Student: Which surface does this minibinder cover on its target, a DUF4194 domain-containing protein from Flammeovirga?
Target: MPRENYNKQIFEILSKGHFISSNSINSTQKKLYQYLEKEKEATQDYFDQIGFYLVEGKDCFYFSREEEKSTLKSKLERAMRWISILDFFKSYDESFGVGTQITPSEISSIIGVNQNLKNKLNLLKRITKKEKYDESVNELFEILKKEGFVEVIDDLSMTYKVLNSFSYLEELILSIDIEEPTTNEN
Starting binder: EMTLAEKLKKANQLFLEYVESDPDDEEAKDKYLDAAIDYYEAYKEKNGGEVGEDFLFYILKLGYSYLNSQ

Here is the predicted structure of the unmutated complex.
Amino acid sequence: MPRENYNKQIFEILSKGHFISSNSINSTQKKLYQYLEKEKEATQDYFDQIGFYLVEGKDCFYFSREEEKSTLKSKLERAMRWISILDFFKSYDESFGVGTQITPSEISSIIGVNQNLKNKLNLLKRITKKEKYDESVNELFEILKKEGFVEVIDDLSMTYKVLNSFSYLEELILSIDIEEPTTNEN
Amino acid sequence: EMTLAEKLKKANQLFLEYVESDPDDEEAKDKYLDAAIDYYEAYKEKNGGEVGEDFLFYILKLGYSYLNSQ
Repeated sequence: MPRENYNKQIFEILSKGHFISSNSINSTQKKLYQYLEKEKEATQDYFDQIGFYLVEGKDCFYFSREEEKSTLKSKLERAMRWISILDFFKSYDESFGVGTQITPSEISSIIGVNQNLKNKLNLLKRITKKEKYDESVNELFEILKKEGFVEVIDDLSMTYKVLNSFSYLEELILSIDIEEPTTNEN
Repeated sequence: EMTLAEKLKKANQLFLEYVESDPDDEEAKDKYLDAAIDYYEAYKEKNGGEVGEDFLFYILKLGYSYLNSQ
């Protein structure tokens, strides 16, 4: 495949703010990932010339997100949204993360008997805009899918797989683990 | 005048109030966001201005940690 065609496909994915992940079952993403591993520097130079900055994450590629001059409050609000979503999934399953395979119905089936999880899902109503719990859980998966953090691997069961791109969120938001910053306030 | 520890405690308390508020309560959200930023700015000033905006994500994480400990 000519380099020009690879660059077009890469751009169509990454310019929308999505990711190219090596653990995707999509054969196009796998092929593009393999190409990027070999041709990273040339591809970075190409996109840099047109104002896009290619970044290699943990087994994924993306364009550096140039935040417009958003207010600090806006940035914090967006980060709070993502942290709330991740907190919900981690509360369901502490091991939730890259490579996890899961269905929305597995989560929905226990909401009625898990008050902590119910409380967290209720907090997420600000984001999902869904009144019913099963619809709210489905919407969380659609949000993750739209942003490229999960993909459907079985349409019959509606099984989702967490992609390597999810590590971007973990590094940004949850991998600041946590020793509290010490200011030596004594 | 509030210490850094007191500012953080205030932000964490407002986070709990926000979590318990009506989903449409923008005032509760804004009170928390303002308190978190107030802590960040005070922390940054005490540390010579050498604190990036990524520290805000840490403040949010402290809020969730506080919530989970309740």

Tutor: Mainly a helical face bearing the target's L72, L76, A79, M80 and I83, bordered by K73, K75 and E77, with R126 and the stretch around I176 nearby. The structures and binding outcomes here are all computed, not measured.

Student: What does E45->R do, in the binder's helix 2?

Tutor: The prediction is essentially unchanged. Neither side chain holds a steady target contact, and the starting sequence remains the working design.

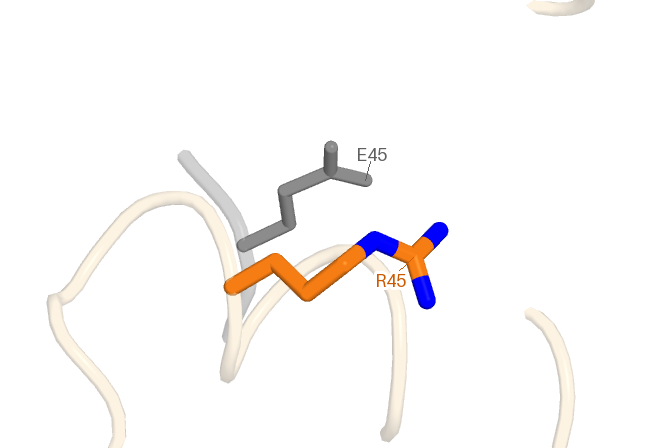
E45->R has no target residue near enough to draw; close-ups show old side chains gray, new ones orange and target residues blue. Dashes in these pictures mark polar contacts in a single prediction; the text follows the consensus of the predictions, so the two can differ.

Student: And D22->E with E53->K?

Tutor: That variant comes out far behind in the prediction, with no reliable placement on the target. The binder's loop residue D22 had a backbone hydrogen bond to target R126, while E53 in helix 3 lay against target L72 and paired with K75. Lysine facing lysine could repel, though either substitution may be responsible.

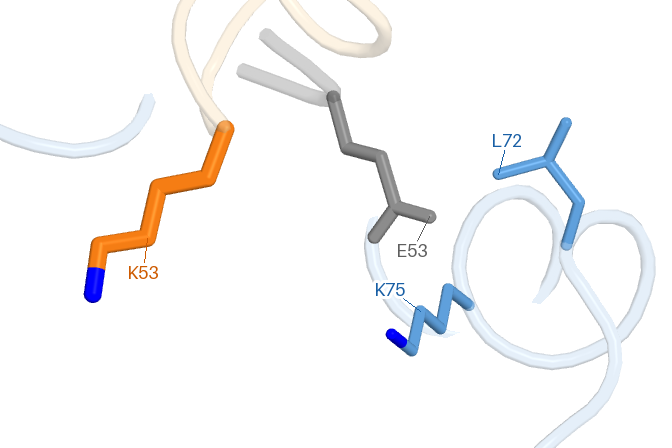
E53->K, overlaid on the earlier pose, with target L72 and K75.

Student: What about I37->N with F57->I?

Tutor: Far behind as well, and the modelled pose is uncertain. I37 in helix 2 rested on the target's L72, K73 and L76, and F57 in helix 3 on its A79 and L172. Polar asparagine and smaller isoleucine probably cover these patches poorly, but their effects cannot be separated.

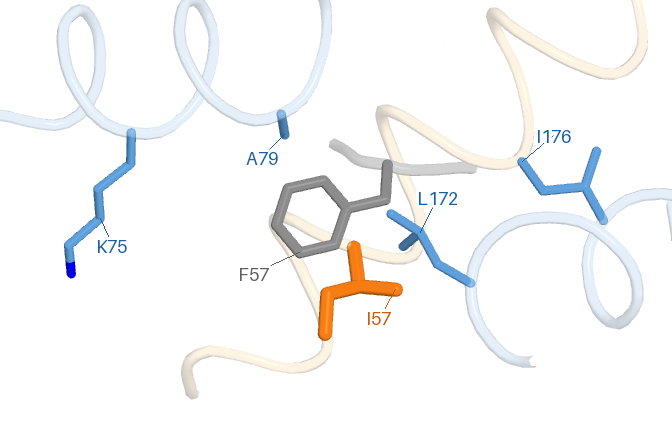
F57->I with target K75, A79, L172 and I176.

Student: How does L60->V fare, in helix 3?

Tutor: It comes out ahead in the prediction and becomes the working design. Valine keeps leucine's contacts with target A79, M80 and I83 but gives up L76. Binder A36 now reaches that L76, and binder F57 reaches target I173. The smaller side chain may let the helices settle more snugly, although binder D30 loses its salt bridge to target K73.

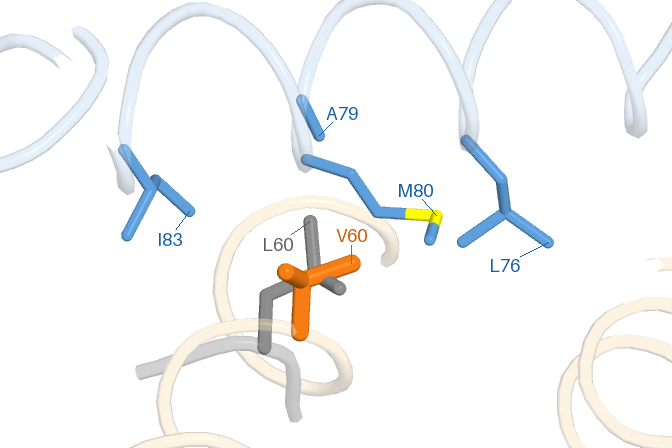
L60->V with target L76, A79, M80 and I83.

Student: And K46->R, in helix 2?

Tutor: It comes out level, so lysine stays. Arginine hydrogen-bonds to the target's terminal N186, which lysine only grazed, while binder K61 loses its bond to the backbone of target I173. The exchange brings no predicted gain.

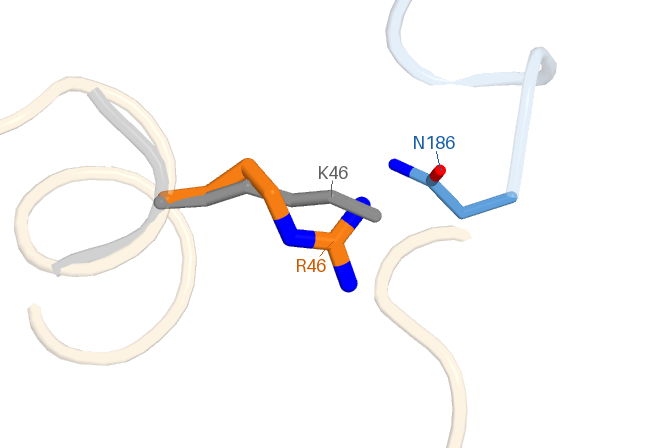
K46->R with target N186, the old binder overlaid on the new pose.

Student: What happens with E53->F?

Tutor: The prediction puts it behind. Phenylalanine still leans on target K75 but loses both the salt bridge to it and the contact with target L72. That suggests a negative charge serves better here than a ring.

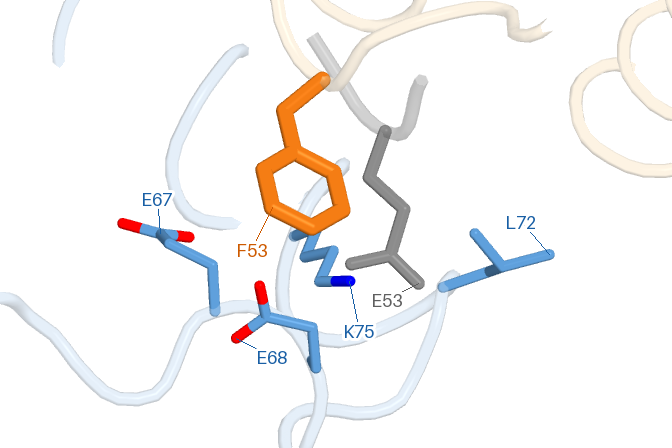
E53->F with target E67, E68, L72 and K75.

Student: What of K29->S with K61->L?

Tutor: This pair also falls behind. Serine in helix 2 gives up the salt bridge to target E77. Leucine in helix 3 still touches target I83 but loses the packing and backbone hydrogen bond with I173. Both remove a long, charged side chain, and either could matter.

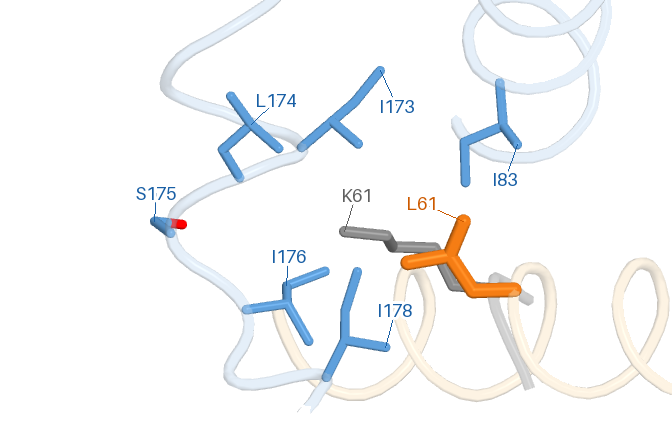
K61->L with target I83, I173, I176 and neighbours.

Student: And E53->D with S65->V?

Tutor: The prediction hardly moves, and neither is kept. Aspartate preserves the salt bridge to target K75, though it leaves L72 and sits near the like charge of target E67. Binder position 65 has no lasting contact either way. This fits the idea that charge matters at 53.

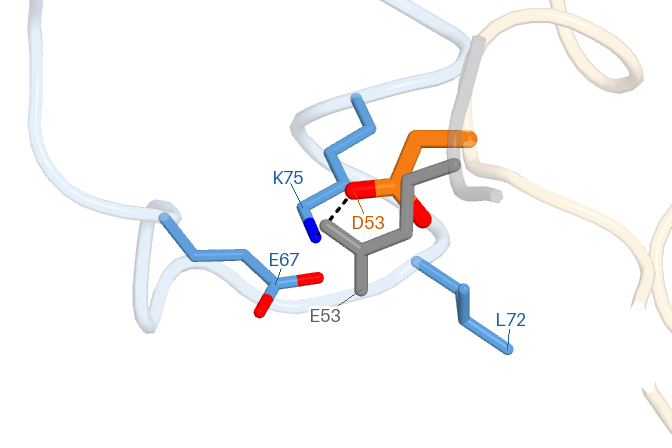
E53->D with target E67, L72 and K75.

Student: Does E45->R behave differently with V60 present?

Tutor: No, it comes out even and is left out. Position 45 still finds no steady partner on the target.

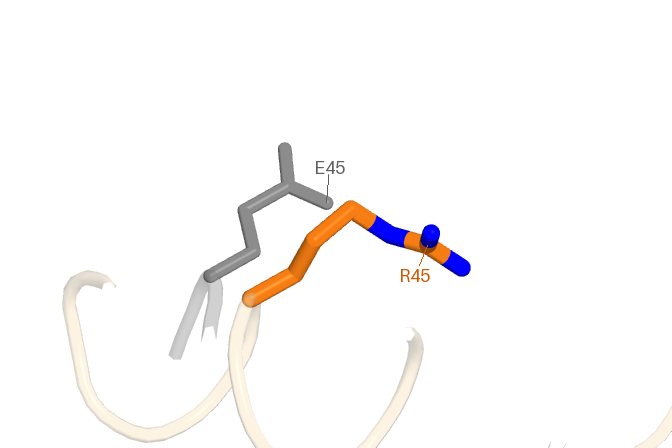
E45->R, with no target residue within drawing range.

Student: How about V19->Y with E41->R?

Tutor: Together they come out ahead in the prediction and join the working design. In helix 1, tyrosine keeps valine's contact with target L123 and backbone bond to R126, and adds packing against M80 and R126. In helix 2, glutamate only brushed target L72, whereas arginine pairs with target D48, lies against Y53 and hydrogen-bonds to the E67 backbone. Binder Y40 also engages that E67. A broader ring and a complementary charge both plausibly help, so the credit stays with the pair.

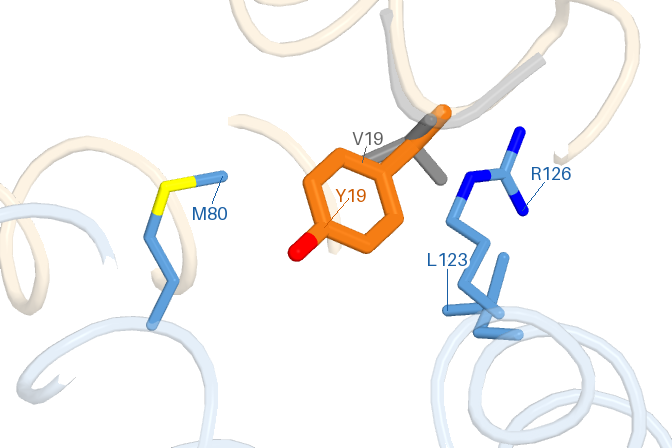
V19->Y with target M80, L123 and R126, the old binder overlaid on the new pose.

Student: And V60->E with N68->Y?

Tutor: They land far behind, without a trustworthy predicted pose. V60 sat among the target's nonpolar A79, M80 and I83, where burying a charge is probably costly. N68 in helix 3 had no stable contact, and tyrosine's share of the loss is unknown.

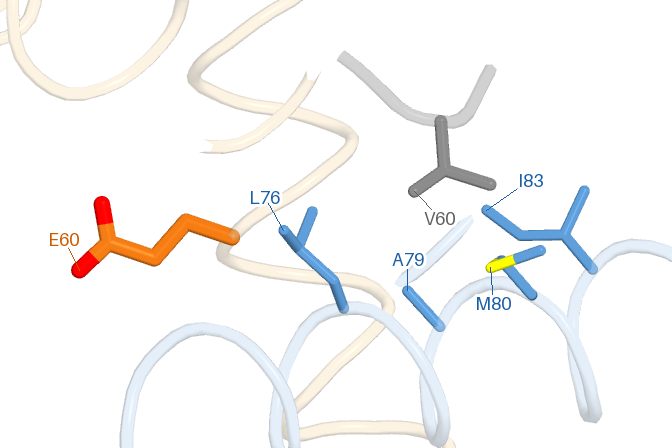
V60->E, overlaid on the earlier pose, with target L76, A79, M80 and I83.

Student: What does E45->R do alongside the binder's R41?

Tutor: It comes out level again and is not adopted. This time arginine forms salt bridges with target D48 and E66, and packs and hydrogen-bonds with Y53. But binder R41 surrenders D48 and Y53, turning to E66, so the arginines seem to compete for one patch.

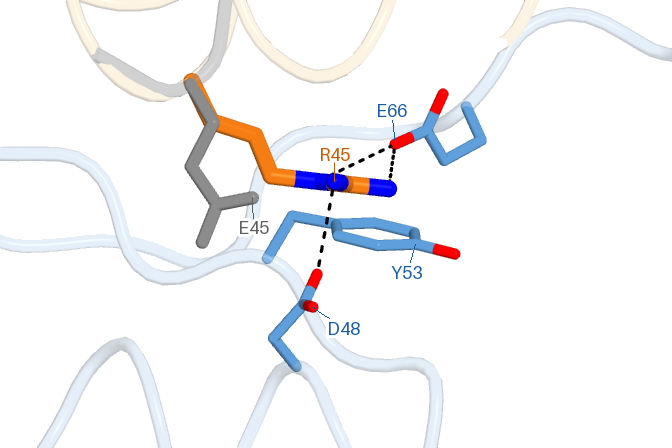
E45->R with target D48, Y53 and E66, the old binder overlaid on the new pose.

Student: And D54->P with Y58->F, in helix 3?

Tutor: The prediction shows little difference, so the working design stands. Position 54 trades target I176 for L172. Phenylalanine stays on I176 and touches target E180 instead of I178, losing tyrosine's hydrogen bond to the I178 backbone. The hydroxyl appears dispensable, at least in this pairing.

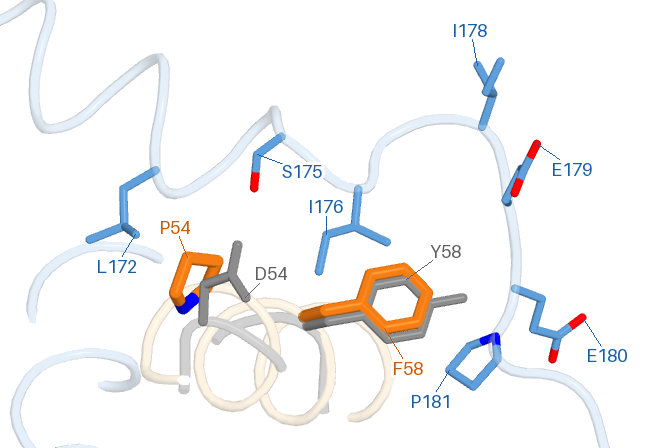
D54->P and Y58->F with target L172, I176, I178, E180 and neighbours.

Student: What about Y18->Q, in helix 1?

Tutor: Glutamine comes out behind in the prediction. It hydrogen-bonds to target R126 but loses the ring's packing on M80 and R126, and binder Y19 slips off both too. The ring seems to support this whole corner.

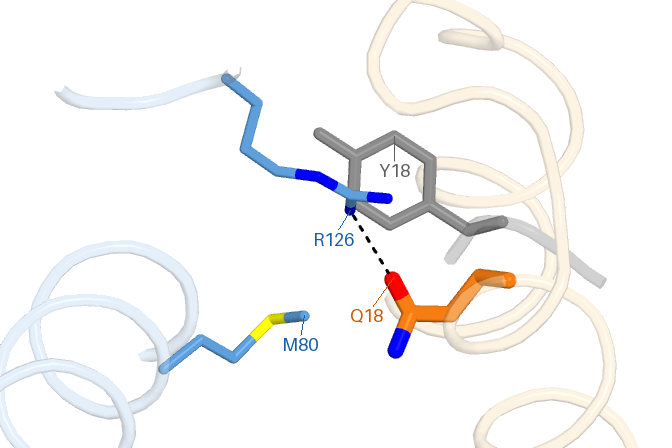
Y18->Q with target M80 and R126.

Student: And D34->I with Y43->L, in helix 2?

Tutor: That variant trails the working design. D34 formed salt bridges with target K69 and K73, and Y43 rested on target P181; neither replacement holds a contact. Binder Y40 also loses target E67, and R41 its bridge to D48. Lost charge pairing is a plausible cause, but it is not isolated.

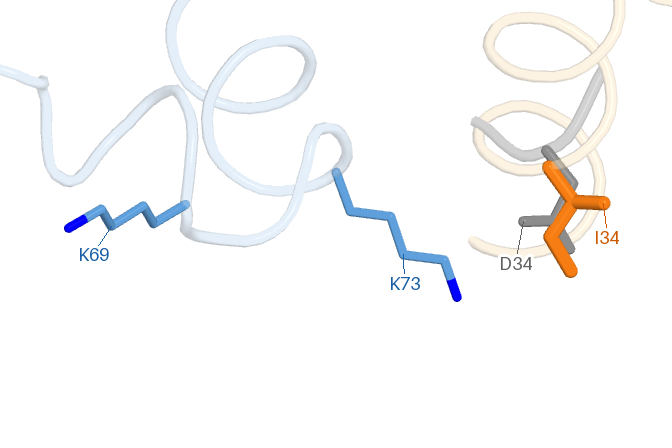
D34->I with target K69 and K73.

Student: How do Y18->E and K46->S fare?

Tutor: They come out far behind in the prediction. Glutamate gains a salt bridge to target R126, but the packing on M80 and R126 disappears, for binder Y19 as well. Serine loses only a glancing touch on target E185. Given the glutamine result, the missing ring is the likelier cause.

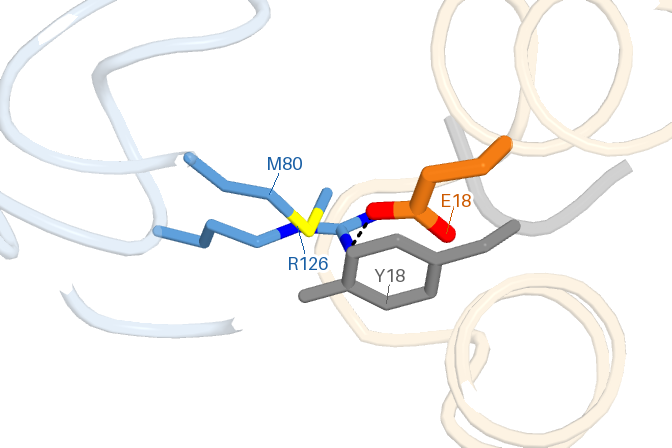
Y18->E with target M80 and R126.

Student: And K46->R with N68->L?

Tutor: This variant comes out ahead in the prediction, and both are kept. Arginine, like lysine, only skims target E185. Leucine packs against target K120, where asparagine had no steady contact, presumably using lysine's hydrocarbon stem. Binder V60 gains target L76 and Y64 gains D87, while Y19 leaves L123. K46->R alone made no difference earlier, which points toward leucine, though that was in a different background.

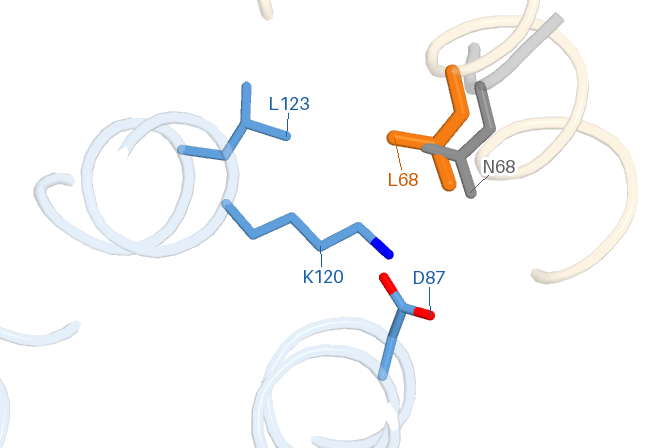
N68->L with target D87, K120 and L123.

Student: Which design is best overall?

Tutor: The one carrying V19->Y, E41->R, K46->R, L60->V and N68->L. It comes out far ahead of the start in the prediction, with a confidently modelled interface.
Final binder: EMTLAEKLKKANQLFLEYYESDPDDEEAKDKYLDAAIDYYRAYKERNGGEVGEDFLFYIVKLGYSYLLSQ

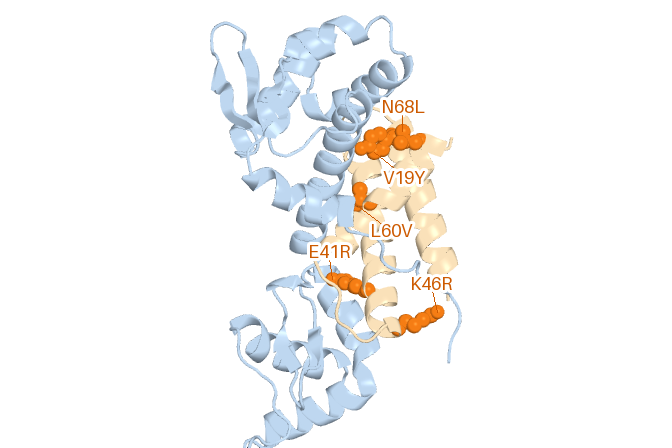
The final complex, with the target pale blue, the binder pale orange and side chains that differ from the start as orange spheres.

Student: So what does this target want from a binder?

Tutor: The predictions favor nonpolar cover for the target's L76, A79, M80 and I83, supplied by binder L33, I37, F57, V60 and Y64, with compact valine preferred to leucine at 60. They favor an aromatic ring at binder 18 against target M80 and R126. Tyrosine at 19 and leucine at 68 also appear useful, though each arrived with another substitution.

Around that core, they favor matching charges: acidic binder residues at 53 and probably 34, near the target's K75 and K73, and probably basic ones at 29 and 41, facing its E77 and D48. Lysine at binder 61 can bond to the target's I173 backbone.

They argue against replacing the ring at 18 with a polar side chain or removing the acid at 53 and, less directly, against polar or charged residues at 37 and 60. Arginine at 45, or at 46 on its own, brings no predicted benefit even when it makes new contacts.